# Side-chain changes in a minibinder for a TetR-family regulator

The target is a Mammaliicoccus protein containing a Firmicutes-type TetR C-terminal domain, and the binder has 66 residues.

Target sequence: MIFIYYPLIFDHLSSYKNINNTIGEIPLLYFTSYVSGAGISFIKHWIQDEKRIDKSYLIKHFTTIVNNGPVPLMEKEQFPK

Starting binder: SEEEEEEEEEELAEEKKKEVIELAEPIKKAAVAAIMRFLPGGVAEELVKEFVKFFEKRVEELLAEL

In silico complex, binder last:
Amino acid sequence: MIFIYYPLIFDHLSSYKNINNTIGEIPLLYFTSYVSGAGISFIKHWIQDEKRIDKSYLIKHFTTIVNNGPVPLMEKEQFPK
Amino acid sequence: SEEEEEEEEEELAEEKKKEVIELAEPIKKAAVAAIMRFLPGGVAEELVKEFVKFFEKRVEELLAEL
């Protein structure tokens, strides 16, 4: 499935021109797949956990990871302020 | 009794489903915000659409497991 969609997605993205930095080395659909999987894993673990952390902590940690990790080296170099 | 036990199990399952739905929304919003932050607008909008489809399908699968 992914191999069939990969060329079509790539053609669509290339229509945005001069977006080499945003396409980078990782096809963008892998990023959305990763983030979706991480979110579902967080929810699933919380539901099954007998000693649940507070929901606000769960959301905060997910938000932190999505924005700052698991790629701290890329964040430091990828987004100059 | 068995009827009382079944009612308690059904109420617990419904509570867990409600909790999944309540958590899914802010988790989805955090992911969408990250996509919109890191990508150009047109690309970000396309990816948000695909992410939401993926995420909502997986939420439905999780709810079906409860």

The site is mostly helical and largely hydrophobic. The binder's first helix lies against target residues including Ile43, Trp46, Ile59 and Phe62, while its second runs past the target's Leu28, Thr32, Ser36 and Ile40. Every structure here, and every gain, loss or neutral result, is computed rather than measured.

## 1. Position 50

Changing binder glutamate 50 to glutamine is predicted to stabilize the complex. Both side chains only graze target Leu29, so contacts do not explain the gain, though a neutral amide may suit this nonpolar neighbor better than a charge. This mutant becomes the current lead.

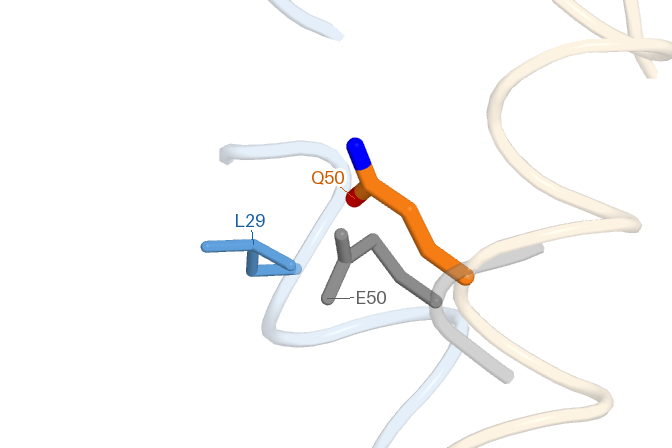
Glutamate 50 (gray, old side chain) to glutamine (orange, new side chain), beside Leu29 (blue, target). Each close-up shows one of several predicted models, with close polar atoms joined by dashes; the discussion ignores those that don't recur across predictions.

## 2. Position 31

With alanine 31 to glutamine, predicted affinity rises. The longer side chain keeps alanine's contact with target Phe62 and also reaches Val66, probably filling spare room. Across the interface, binder Gln50 now meets target Thr32. The change is carried forward.

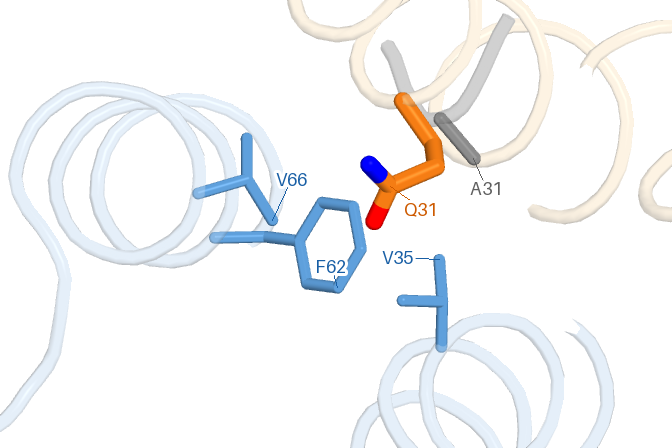
Alanine 31 to glutamine, with target Val35, Phe62 and Val66.

## 3. Position 31

Glutamine 31 to methionine is predicted to destabilize the complex greatly. Methionine keeps target Val66 but trades Phe62 for Val35, and binder Leu47 and Gln50 both lose target Thr32. Extra hydrophobicity apparently cannot make up for the altered fit, so glutamine stays.

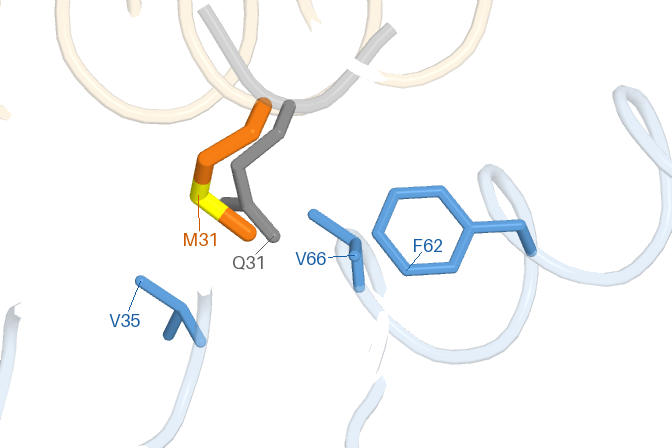
Glutamine 31 to methionine, with target Val35, Phe62 and Val66.

## 4. Position 54

Predicted affinity falls on changing phenylalanine 54 to leucine. The ring rests against target Leu29 and Ser33, whereas leucine touches Ser33 and Ser36. Exchanging a hydrophobic partner for a polar one may account for the loss.

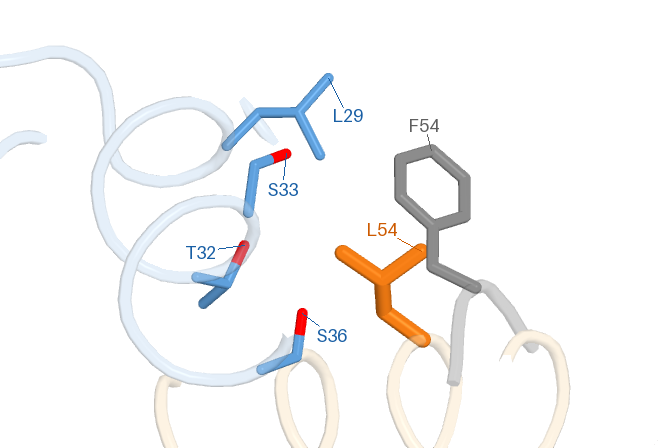
Phenylalanine 54 to leucine, near target Leu29, Thr32, Ser33 and Ser36.

## 5. Position 16

Lysine 16 to leucine leaves predicted affinity essentially unchanged. Either residue lies against target Ile47, suggesting that lysine's carbon chain already provides the useful contact. Binder Glu19 switches its salt bridge from target Arg52 to Lys55. The current lead keeps lysine.

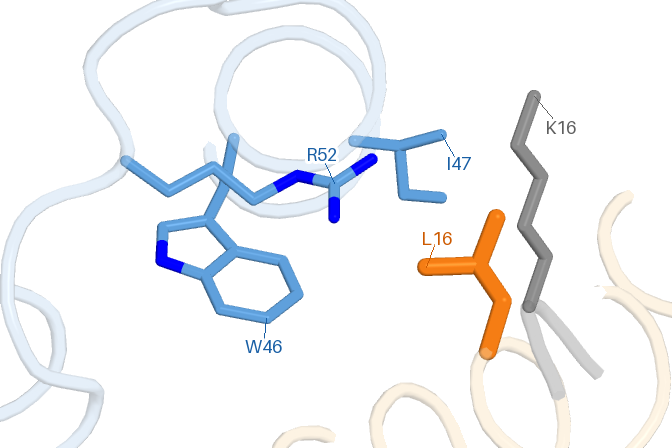
Lysine 16 to leucine, near target Trp46, Ile47 and Arg52.

## 6. Position 58

Changing arginine 58 to alanine is predicted to destabilize the complex. Arginine hydrogen-bonds to target Ser33, including its backbone, and to Ser36, while lying across Gly37 and Ile40. Alanine retains only Ile40, and the missing polar network is the likely cost.

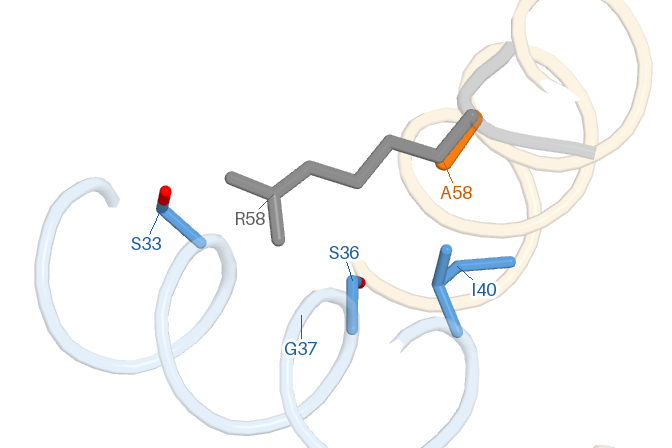
Arginine 58 to alanine, with target Ser33, Ser36, Gly37 and Ile40.

## 7. Position 43

For valine 43 to leucine, predicted affinity rises. Valine scarcely reaches target Ile23, but leucine, one carbon longer, settles against both Ile23 and Asn21. It seems to close a gap beside this target loop. The mutant becomes the current lead, retaining Gln31 and Gln50.

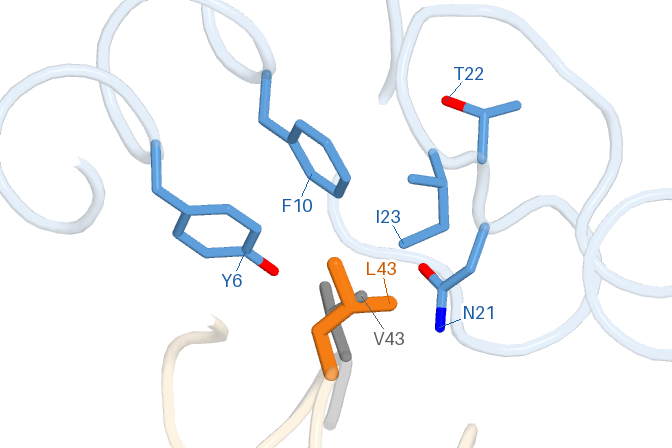
Valine 43 to leucine, near target Tyr6, Phe10, Asn21, Thr22 and Ile23.

## 8. Position 46

Glutamate 46 to alanine lowers predicted affinity. Glutamate hydrogen-bonds to target Asn21 and leans on Leu28, while alanine makes no lasting contact. The binder probably loses an anchor on the loop.

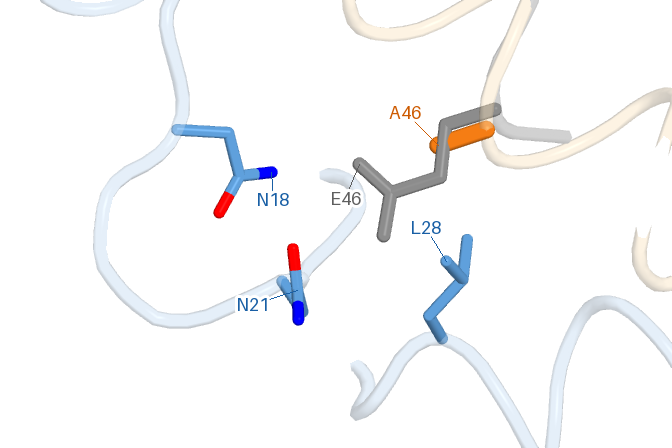
Glutamate 46 to alanine, near target Asn18, Asn21 and Leu28.

## 9. Position 30

Predicted affinity falls sharply with alanine 30 to serine. Alanine's methyl group sits against target Phe62, but the mutant cannot be placed reliably on the target, so its contacts are unknown. Burying a hydroxyl beside an aromatic ring may be costly.

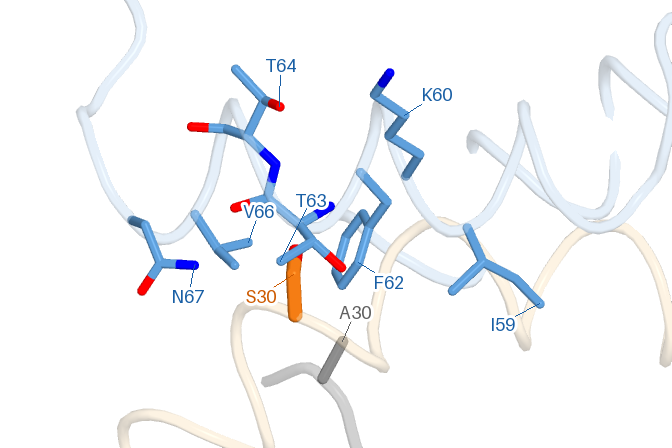
Alanine 30 to serine, overlaid on the current lead's pose, near target Ile59, Phe62, Thr63 and Val66.

## 10. Position 30

Alanine 30 to isoleucine is predicted to destabilize the complex. Isoleucine adds target Thr63 and Val66 to the Phe62 contact, but its neighbors give ground: binder Ile27 loses target Ile59, and binder Gln31 and Ala34 lose Val66. Taken with serine, this suggests a spot for something both small and nonpolar.

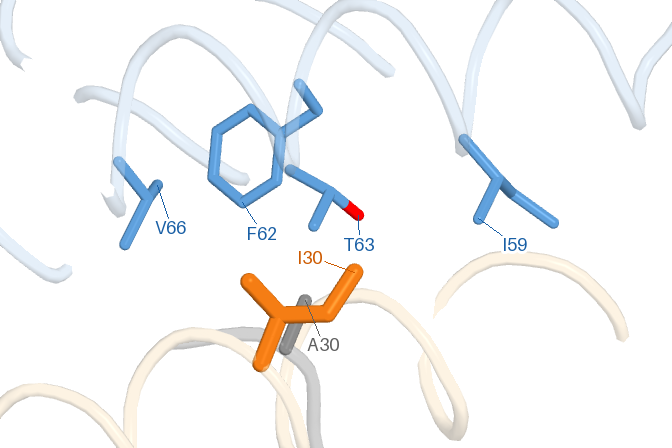
Alanine 30 to isoleucine, with target Ile59, Phe62, Thr63 and Val66.

## 11. Position 23

Changing leucine 23 to isoleucine brings a large fall in predicted affinity. Both touch target Ile43, Trp46, Lys55 and Leu58, and isoleucine even adds Ile59. Farther away, however, binder Gln31 and Ala34 lose target Val66, and binder Gln50 loses a hydrogen bond to target Thr32. Branching nearer the backbone may shift how the binder sits.

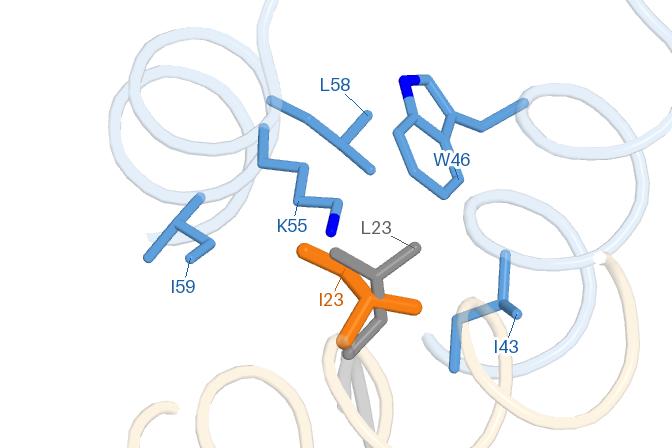
Leucine 23 to isoleucine, among target Ile43, Trp46, Lys55, Leu58 and Ile59.

## 12. Position 46

Glutamate 46 to glutamine is predicted to destabilize the complex severely. The hydrogen bond to target Asn21 survives, but the Leu28 contact goes. Alanine also lacks that contact and the negative charge, so either feature may matter. The contacts do not explain why glutamine's penalty is the larger.

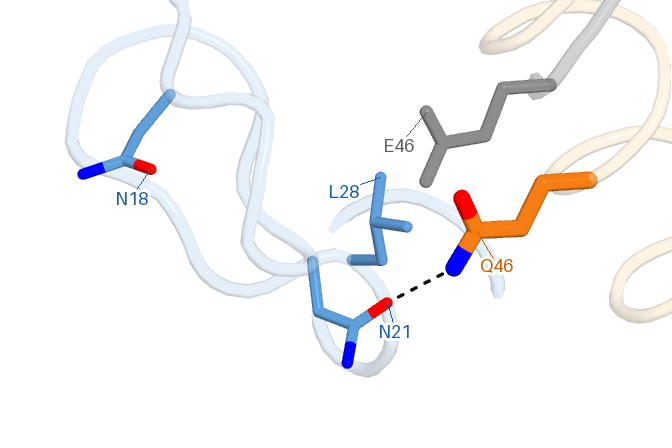
Glutamate 46 to glutamine, near target Asn18, Asn21 and Leu28.

## 13. Position 47

With leucine 47 to phenylalanine, predicted affinity falls steeply. The ring keeps leucine's target partners, Phe31 and Thr32, and adds Phe10, Leu13, Leu28 and Val35. Yet binder Gln31 loses its packing against target Val35 and Val66, and binder Gln50 its hydrogen bond to target Thr32. The added bulk probably pushes neighbors out of place.

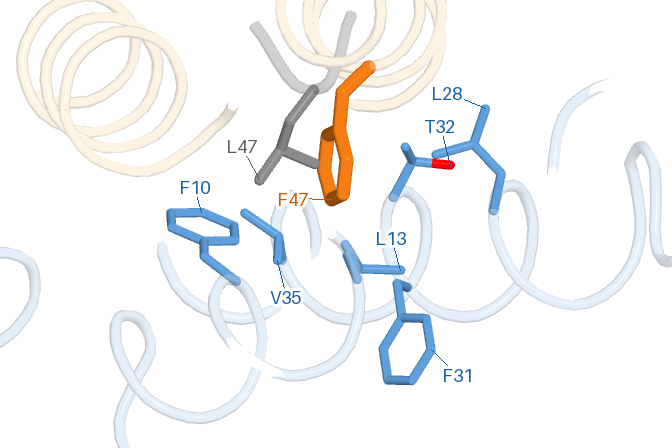
Leucine 47 to phenylalanine, among target Phe10, Leu13, Leu28, Phe31, Thr32 and Val35.

## 14. Position 65

Glutamate 65 to arginine has no clear effect on predicted affinity. The salt bridge to target Lys44 disappears, and arginine finds no stable partner. This pairing near the binder's end seems to contribute little, perhaps because water screens it. The current lead is unchanged.

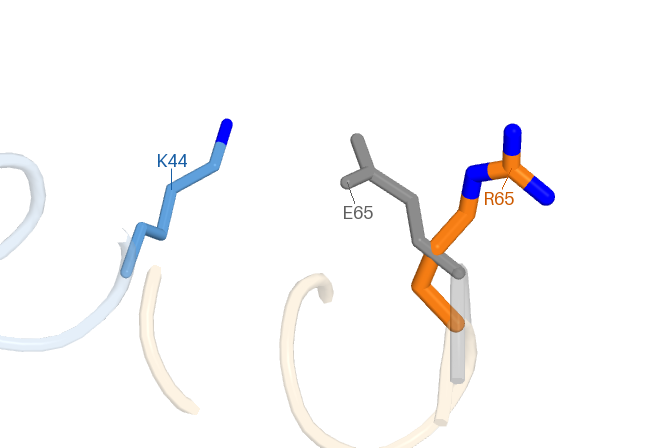
Glutamate 65 to arginine, beside target Lys44.

## 15. Position 23

Leucine 23 to glutamine is predicted to destabilize the complex strongly. No trustworthy binding arrangement emerges, so new contacts cannot be described. An amide would probably sit poorly among leucine's hydrophobic target partners, Ile43, Trp46 and Leu58. Together with isoleucine, this suggests that both shape and hydrophobicity count.

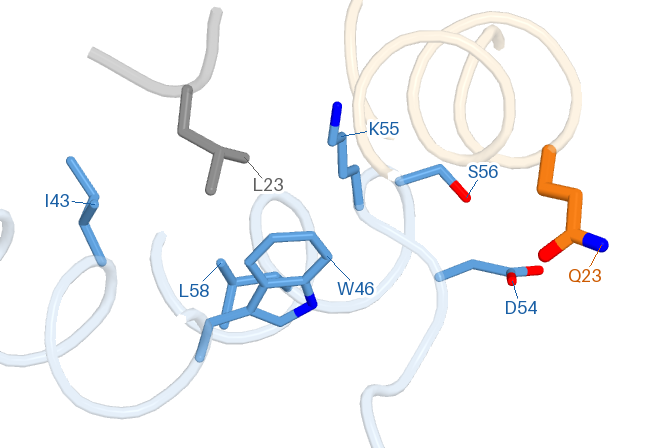
Leucine 23 to glutamine, overlaid on the current lead's pose, near target Ile43, Trp46, Lys55 and Leu58.

## 16. Position 26

Predicted affinity falls for proline 26 to leucine. Both contact target Ile59, but binder Gln31 loses target Phe62, Ala34 loses target Val66, and Arg37 loses its hydrogen bond to target Asn67. Proline may shape the first helix in a way that keeps these residues seated.

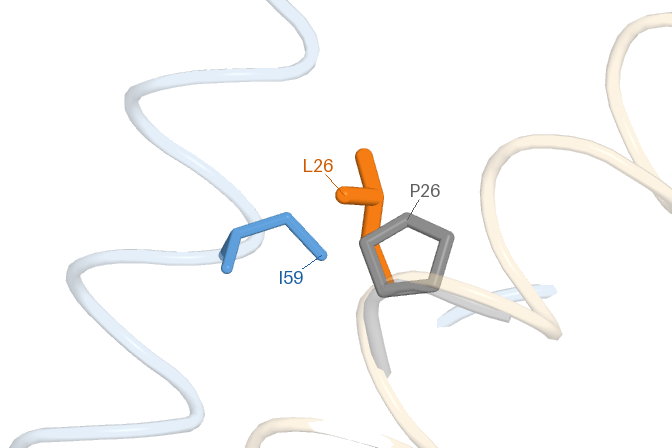
Proline 26 to leucine, beside target Ile59.

## The resulting design

The best design is mutant 7, which combines glutamate 50 to glutamine, alanine 31 to glutamine and valine 43 to leucine. Its predicted affinity is far above that of the starting binder, and its interface is modelled with confidence.

Final binder: SEEEEEEEEEELAEEKKKEVIELAEPIKKAQVAAIMRFLPGGLAEELVKQFVKFFEKRVEELLAEL

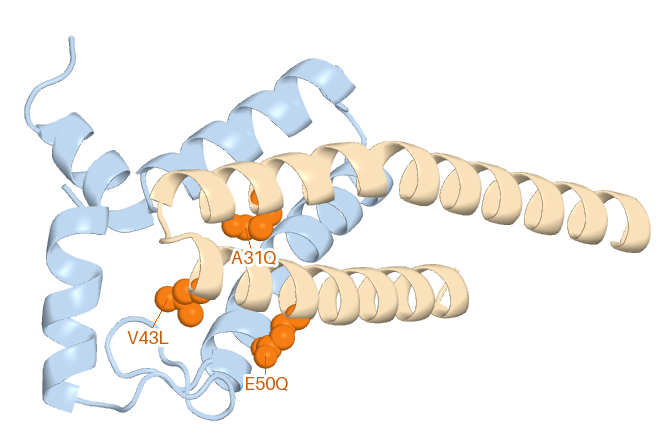
The final complex, with the target pale blue, the binder pale orange and side chains that differ from the start as orange spheres.

## What this target wants

On the binder's first helix, the predictions favor leucine at 23 for the pocket around target Ile43 and Trp46, proline at 26, a small nonpolar alanine at 30 against target Phe62, and glutamine at 31 reaching target Val66.

On the second helix, they favor leucine at 43 beside target Ile23, glutamate at 46 for target Asn21 and Leu28, leucine at 47, neutral glutamine at 50, phenylalanine at 54, and arginine at 58 to hydrogen-bond with target Ser33 and Ser36. Binder positions 16 and 65 tolerate the changes tried.

The predictions argue against polar side chains at binder positions 23 and 30, isoleucine at 23, methionine at 31, extra bulk at 30 or 47, and replacing Glu46 or Arg58 with the neutral residues tried. Added contacts at one position are no sign of progress if the rest of the interface has to move to accommodate them.